Antibody Fv edits against an OmpA family protein from Pseudoxanthomonas

Target, the Pseudoxanthomonas OmpA family protein: MAAADVVDGRSARILFDSGSAVVPADTSARLSGVLGTLSADPGKRVRVSGFHDASGDAAANEALAKQRAEAIQQWLVVNGVAADRITLDKPAQTTGSGDADEARRVDVLVE

Starting Fv, with the heavy chain (HC) and light chain (LC) each numbered sequentially: VH: QVQLQESGPGLVKPSQTLSLTCSFSGFSLSDGLFRIGWIRQPSGKGLEWLAYISGLDYTNYNPSLKSRLTISKDTSKNQVSLKITSVTAADTAVYFCARQEGFGFGYWGQGTLVTVSS VL: DIQMTQSTSSLSASVGDRVTITCRASQRIGGYVAWYQQKPGKAVKLLIYYASNLASGVPSRFSGSGSGTDYTLTISSLQQEDFATYFCQQDYGGTSTFGQGTKLEIK

A model of the two together, with the target as the first chain:
């Protein structure tokens, strides 16, 4: 990587398949910067928010968004982020931005 | 299908190092979804967590024992090992390994008894 | 370090009874509590995770509840096979601790 290509240690997006809350195979790669930041600075916390695309039943989609966030929370705990450092955040609108592929995600933000 | 099995020396003399191995099958640590923990139980006593290690090499230890504990993995062998240095009679216990996918240890080995005796 | 206290070390009950086992954390732990069953000579079995979620294959007579510092495991109608020792566990602050255990004896 060139010196100008900085790995983002403050945020990440984890993209999910349609109708799924299964932790994606690329999760470790996408969260490597966030994990590094949290490991280096024990005082930092992380906010995890789940989203769904615009299609389908609203109540089922809100449950799916929550399940995605919980799956990433569990992945973070397994990989060394103490549960007391993680906030599961319900956004005001759980429909994700962008096209359907980008909308089906979990956003992870170090605070 | 998920299985874990502990192996250890059975008998260890005081001041020596206790080495334990957890062999597992039915899953892989390499995908980062799981961690393996070690828990022990002295006869007639409760459960005491010792350490865990994840597939991404995150480790943590029971703070009261941390100076004597080392956990490691060998992904090519599907094994996790625990070493406890400078053992005493207080380290006599049944030692379990267990798998964790989130909250709680969902799969446990049968345990292996280790006796520290001179 | 977060201590988990099971104030009752043993408890006797009859088949069909409703049994409640309690666990108190030394600080608020956000529901990051699991419950385990251990029978002599048997592997430890996860019953409840995240305070109230029933683990796969666990009979529905088991339930968990609680929040903050106070958590309970309930067996709604005790069966002969439920005589065992029960442990609570926290995994909130990056390290894990277990309660001392509660031995459930069948009258």
């Amino acid at each position: 990587m060139a010196a100008a290509d900085v790995v983002d240690g403050r945020s990440a997006r984890i993209l999910f398949d349609s109708g799924s809350a299964v932790v994606p195979a690329d999760t470790s790669a996408r969260l490597s910067g966030v994990l590094g930041t949290l490991s280096a600075d024990p005082g930092k916390r992380v906010r995890v928010s789940g989203f769904h695309d615009a299609s389908g039943d609203a109540a089922a989609n809100e449950a799916l968004a929550k399940q995605r966030a919980e799956a990433i929370q569990q992945w973070l705990v397994v990989n060394g982020v103490a549960a007391d450092r993680i906030t599961l955040d319900k956004p005001a609108q759980t429909t994700g931005s962008g096209d359907a592929d980008e909308a089906r995600r979990v956003d992870v933000l170090v605070e | 299908q998920v299985q874990l099995q502990e192996s250890g020396p059975g008998l260890v003399k005081p001041s020596q190092t206790l080495s334990l191995t957890c062999s597992f099958s039915g899953f892989s640590l390499s995908d980062g979804l799981f961690r393996i923990g070690w828990i022990r139980q002295p006869s007639g006593k409760g459960l005491e967590w010792l350490a865990y290690i994840s597939g991404l090499d995150y480790t943590n230890y029971n703070p009261s024992l941390k100076s004597r504990l080392t956990i490691s993995k060998d992904t090519s062998k599907n094994q996790v090992s625990l070493k406890i240095t400078s053992v005493t009679a207080a380290d006599t216990a049944v030692y379990f390994c267990a798998r964790q996918e989130g909250f709680g240890f969902g799969y446990w080995g049968q345990g292996t008894l280790v006796t520290v005796s001179s | 370090d977060i201590q988990m206290t099971q104030s009752t070390s043993s408890l006797s009950a009859s088949v069909g009874d409703r049994v409640t086992i309690t666990c108190r954390a030394s600080q608020r732990i956000g529901g990051y509590v699991a419950w385990y069953q251990q029978k002599p000579g048997k592997a430890v079995k996860l019953l409840i995770y995240y305070a109230s979620n029933l683990a796969s294959g666990v009979p529905s007579r088991f339930s968990g509840s609680g929040s903050g510092t106070d958590y309970t495991l309930t067996i709604s109608s005790l069966q002969q096979e439920d005589f065992a020792t029960y442990f609570c566990q926290q995994d909130y602050g990056g390290t894990s601790t277990f309660g001392q255990g509660t031995k459930l004896e069948i009258k």

All structures and binding outcomes here are computational predictions, and none came from an assay.

Trial 1. The edits HC L33K and LC D91E were together predicted to be strongly deleterious. HC L33 had rested against target V23, while LC D91 had only grazed target V77 and A83. The variant could not be placed reliably on the target. Putting a charge against a hydrophobic valine may have hurt, but the two effects could not be separated.

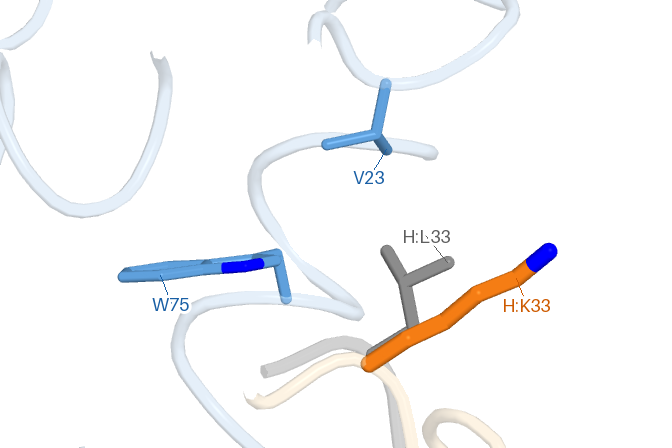
HC L33K overlaid on the parent pose near target V23 and W75, with the old side chain gray, the new one orange and target residues blue. In every panel, a dashed line is a polar contact in that particular model; the description keeps to bonds found in a majority of the models.

Trial 2. LC D91T was predicted to bind better, and this variant became the parent sequence. The aspartate had marginal contact with target V77 and A83, and threonine kept only that with A83. Elsewhere, HC S54 lost its packing against target N79. These contacts did not explain the gain, although removing a charge beside nonpolar residues may have made the site easier to bury.

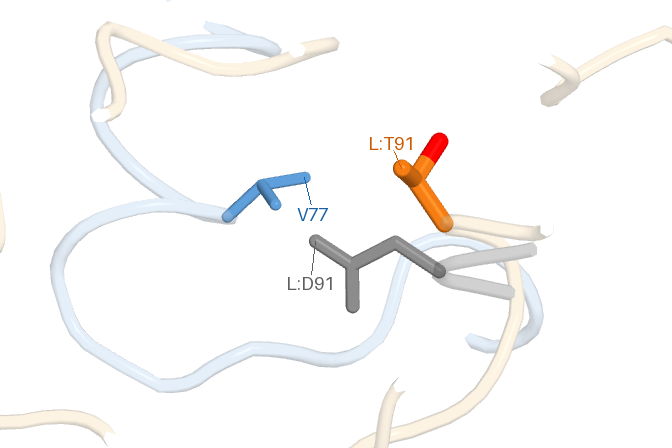
LC D91T, shown with target V77.

Trial 3. The combination of HC G32S, HC Y58M and LC G94L was heavily disfavored by the calculation. The HC G32 backbone had hydrogen-bonded to target W75 and N79, HC Y58 had lain against target N79 and G80, and LC G94 had brushed target A82. No dependable complex emerged. Either glycine replacement could have strained a loop, or the lost ring could have mattered.

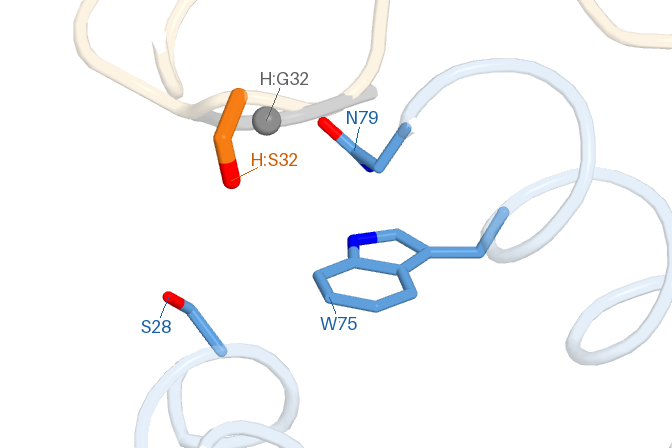
HC G32S overlaid on the parent pose, with target S28, W75 and N79.

Trial 4. HC F34Y, LC G31K and LC S96W were jointly predicted to be beneficial, and all were carried forward. HC residue 34 remained at the fringe of target V78, and LC residue 31 still had no stable partner. LC W96 just reached target V77, where serine had made no steady contact, and HC Y58 exchanged target G80 for L35. Extra nonpolar surface near the valine may have helped, but no single edit could be credited.

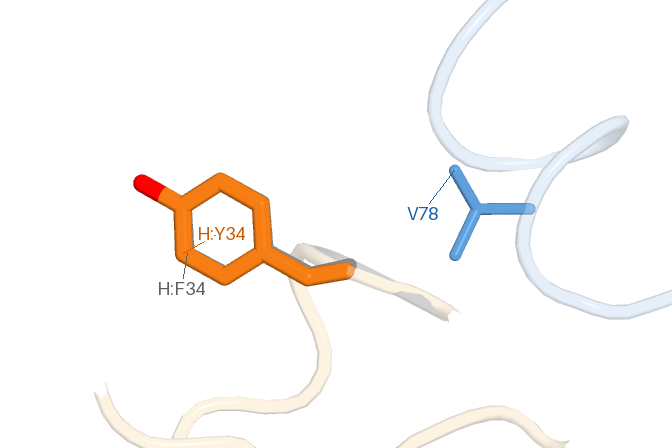
HC F34Y, shown with target V78.

Trial 5. With HC Q100F, the Fv was predicted to bind far worse. The glutamine had been in slight contact with target Q74, V77 and V78, and the variant had no trustworthy binding mode. A rigid ring may not have fitted among the side chains surrounding this position in the parent sequence.

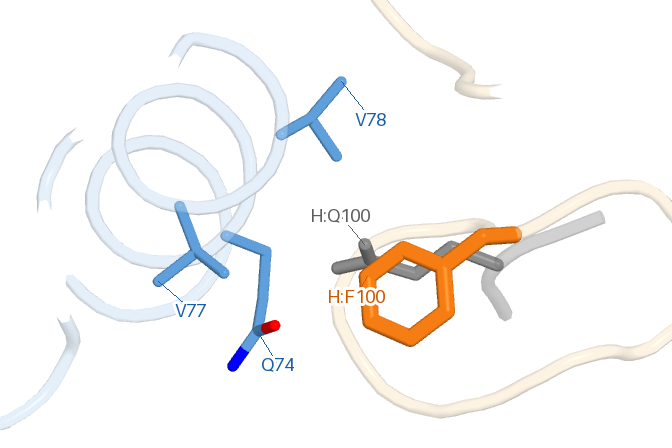
HC Q100F, shown with target Q74, V77 and V78.

Trial 6. HC L33M, HC G102M and LC Y32H were predicted to be highly deleterious as a set. HC M33 preserved the contact with target V23, and HC M102 pressed against target Q74, which glycine had scarcely reached. LC H32 stayed against target A83 but lost the tyrosine's hydrogen bond and packing with target Q73. The Fv also shifted on the target, possibly to accommodate added bulk in CDR-H3.

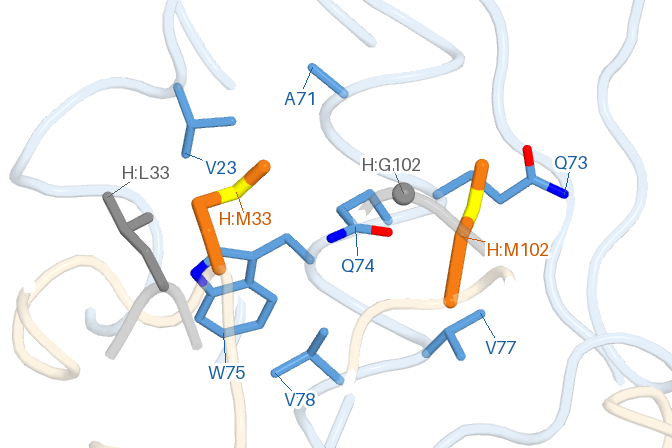
HC L33M and HC G102M, with target V23, A71, Q73, Q74, W75, V77 and V78.

Trial 7. HC G102M alone was strongly disfavored by the calculation. Methionine spread across target Q73, Q74 and V77, while the HC D31 backbone gained a hydrogen bond to target W75 and HC Y58 moved from target L35 to G80. However, HC S54 lost its packing against target V78, and LC Y92 lost its backbone hydrogen bond to target A83. The long side chain appeared to gain local contact by unsettling other parts of the interface.

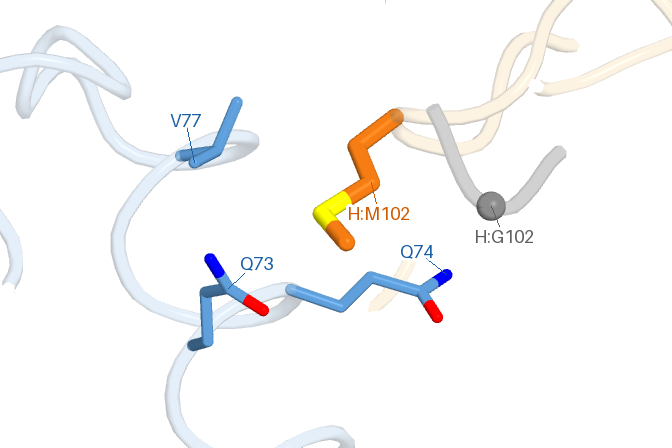
HC G102M, shown with target Q73, Q74 and V77.

Trial 8. The variant carrying HC L33R and HC Y58F was predicted to bind worse. Arginine replaced the leucine's nonpolar contact with target V23 by a hydrogen bond to that residue's backbone. HC F58 lay against target L35 and N79 just as tyrosine had. The lost hydrophobic contact was therefore the likelier cause, though neither edit was tested alone.

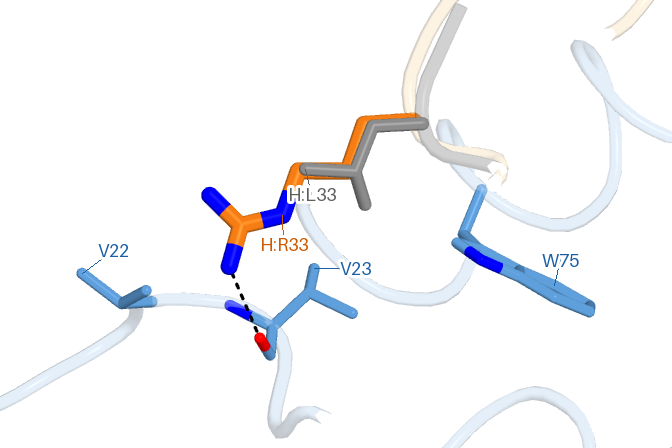
HC L33R, shown with target V22, V23 and W75.

Trial 9. Pairing HC Y58V with LC Y92S was predicted to be strongly deleterious. HC V58 still met target N79 but no longer reached L35. LC S92 retained the backbone hydrogen bonds with target A83 and D84, yet lost the ring's packing against both. This suggested that backbone pairing was not enough, and that one or both aromatic rings supplied important surface.

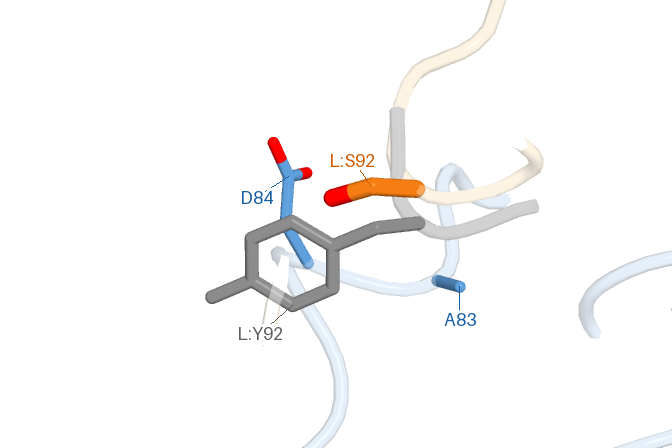
LC Y92S, shown with target A83 and D84.

Trial 10. HC L33M with HC G102M was disfavored by the calculation. HC M33 kept target V23, added A71, Q74 and W75, and made a backbone hydrogen bond to Q74, while HC M102 covered target Q73, Q74 and V77. Among other changes, HC D31 and LC Y92 gained hydrogen bonds, but LC Y32 lost its bond to target Q73 and HC S54 its packing against target V78. The penalty was smaller than for HC G102M alone, so HC M33 may have partly compensated.

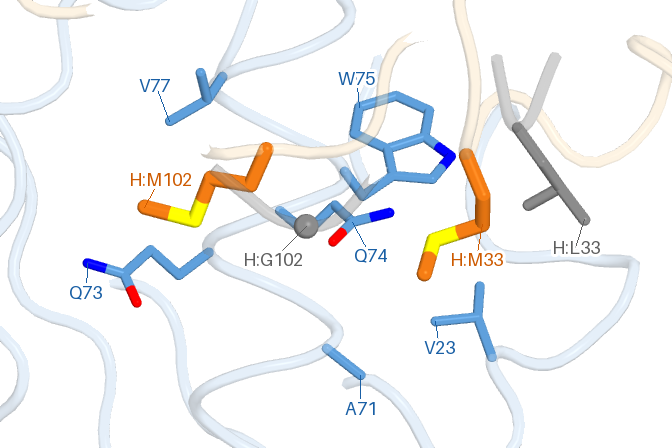
HC L33M and HC G102M, with target V23, A71, Q73, Q74, W75 and V77.

Trial 11. An Fv with HC S54T, HC F103W and LC W96R was predicted to bind much worse. HC S54 had hydrogen-bonded to target N79 and touched V78, HC F103 had lain along target Q73, Q74 and V77, and LC W96 had skimmed target V77. The calculation found no convincing arrangement for the variant. Crowding against the helix and a new charge beside its valine were both plausible causes.

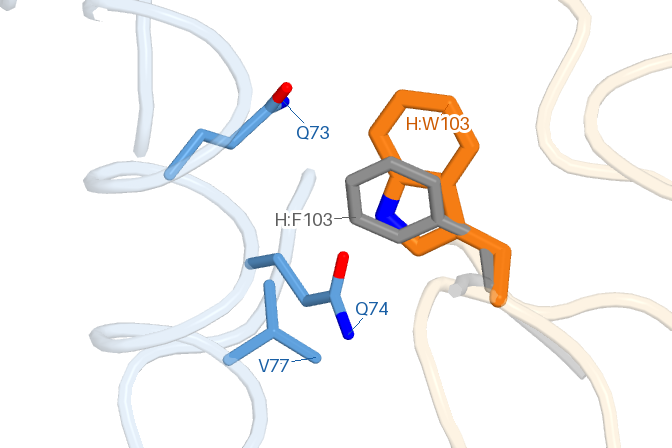
HC F103W overlaid on the parent pose, with target Q73, Q74 and V77.

Trial 12. LC Y32H by itself was predicted to be neutral and was not retained. Histidine kept the contact with target A83 while giving up the hydrogen bond and packing with target Q73. Those interactions thus seemed dispensable in this parent sequence, and this edit alone could not account for trial 6.

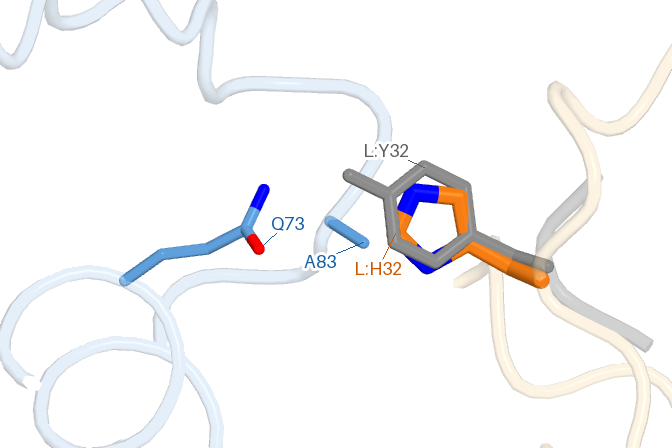
LC Y32H, shown with target Q73 and A83.

Trial 13. HC L33V plus HC G102T was sharply disfavored by the calculation. HC L33 had leaned on target V23, and HC G102 had sat just within reach of target Q74. The variant's placement was too uncertain to assign contacts. Valine may have been too short, or the branched threonine may have intruded where glycine left room, in line with the cost of methionine there.

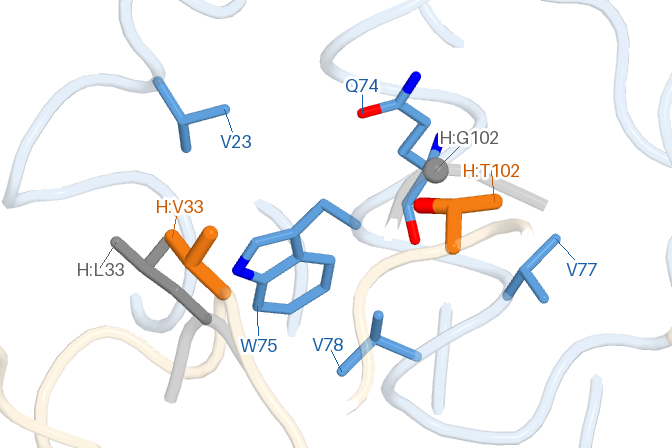
HC L33V and HC G102T, with target V23, Q74, W75, V77 and V78.

Trial 14. The single edit HC Y52I was predicted to be highly deleterious. The tyrosine had made only glancing contact with target V78 and G80, yet without it no reliable complex was obtained. Such slight contacts did not explain so large an effect. The ring may have supported neighboring binder residues in a way isoleucine could not.

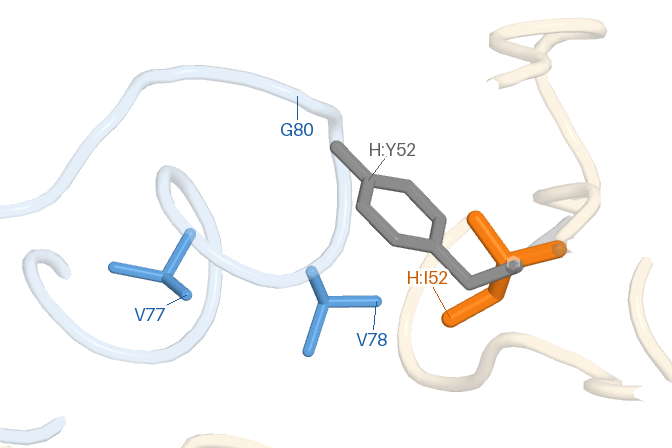
HC Y52I, shown with target V77, V78 and G80.

Trial 15. HC R35G together with HC Q100L was favored by the calculation, and both entered the parent sequence. HC R35 had hydrogen-bonded to the backbone of target V77 and covered V77 and V78, whereas glycine hardly reached V78. HC L100 now packed against target V78, which glutamine had only grazed. HC Y52 also settled onto that valine and hydrogen-bonded to its backbone, while HC Y58 traded target L35 for G80. Removing the arginine probably made room for uncharged side chains to enclose the valine, although the edits were only tested together.

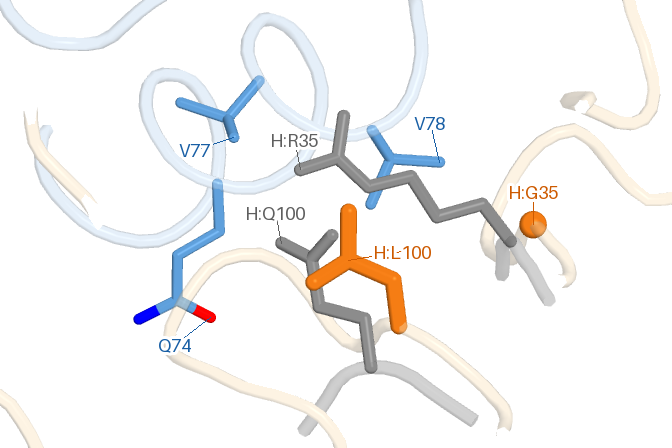
HC R35G and HC Q100L, with target Q74, V77 and V78.

Trial 16. LC Y32H, LC T91S and LC G94S left predicted binding about the same, and the parent sequence was kept. LC H32 again lost target Q73 but held A83. LC S91 and LC S94 stayed peripheral to target A83 and A82, respectively, like the residues they replaced. Small, uncharged side chains appeared acceptable at both positions.

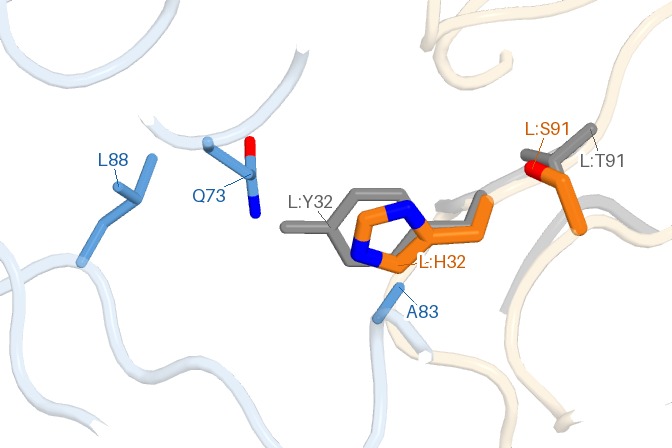
LC Y32H and LC T91S, with target Q73, A83 and L88.

Trial 17. HC L100F with LC G94E was predicted to be neutral, and neither was adopted. HC F100 kept the leucine's contact with target V78 and added V77, while LC E94 remained at the edge of target A82. Phenylalanine had been strongly disfavored here in trial 5, when HC R35 was present, so the space left by that arginine had probably allowed the ring to fit.

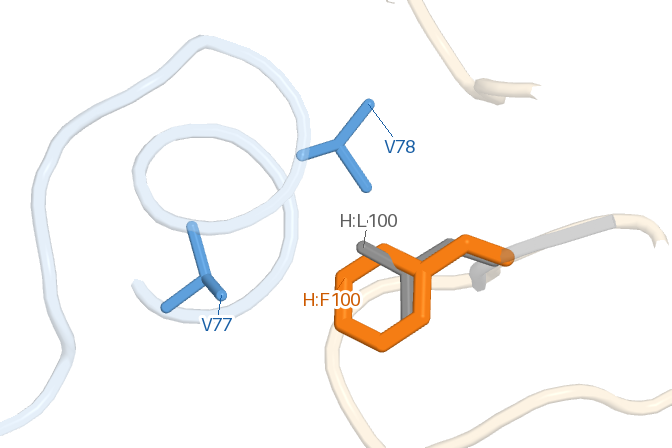
HC L100F, shown with target V77 and V78.

The best design overall came from trial 15 and was predicted to bind far better than the starting Fv, with a confidently modelled interface. It carried HC F34Y, R35G and Q100L, along with LC G31K, D91T and S96W.

Final sequence: VH: QVQLQESGPGLVKPSQTLSLTCSFSGFSLSDGLYGIGWIRQPSGKGLEWLAYISGLDYTNYNPSLKSRLTISKDTSKNQVSLKITSVTAADTAVYFCARLEGFGFGYWGQGTLVTVSS VL: DIQMTQSTSSLSASVGDRVTITCRASQRIGKYVAWYQQKPGKAVKLLIYYASNLASGVPSRFSGSGSGTDYTLTISSLQQEDFATYFCQQTYGGTWTFGQGTKLEIK

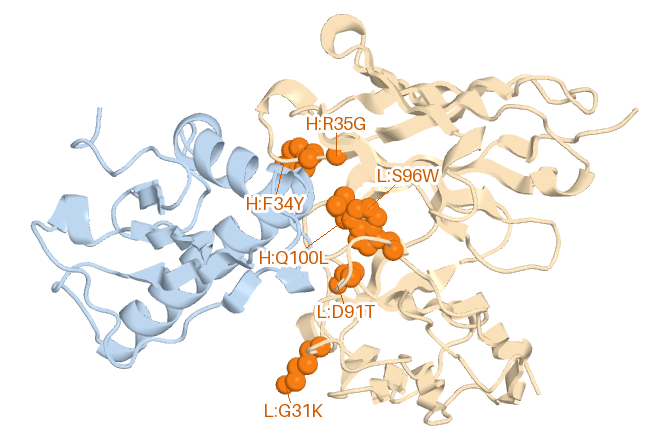
The whole final complex, with the target pale blue, the binder pale orange and side chains that differ from the start as orange spheres.

Overall, the predictions favored nonpolar and aromatic side chains around the target helix running from Q73 to N79. Target V78 was best served by tyrosine at HC 52 and leucine or phenylalanine at HC 100, with glycine at HC 35 apparently providing room. Around these, the HC G32 backbone and the small, polar HC S54 hydrogen-bonded to target N79, HC L56 covered target W75 and N79, and HC F103 met target Q74. Most of these supporting contacts were tested only in combined edits, and HC L56 was never varied.

Farther out, the calculation preferred a hydrophobic leucine at HC 33 against target V23, an aromatic ring at HC 58 over target N79 and G80, and tyrosine at LC 92, which added packing to its backbone pairing with target A83 and D84. LC 91 was better small and uncharged than acidic. LC 32 tolerated histidine, and LC 94 tolerated serine or glutamate in the combinations tried.

The predictions argued against enlarging HC G102, replacing the HC Y52 ring with isoleucine, or placing phenylalanine at HC 100 while HC R35 remained. Variants with a positive charge at HC 33, or without the rings at both HC 58 and LC 92, were also disfavored. Extra contact did not reliably improve predicted binding, particularly when it disturbed the fit elsewhere.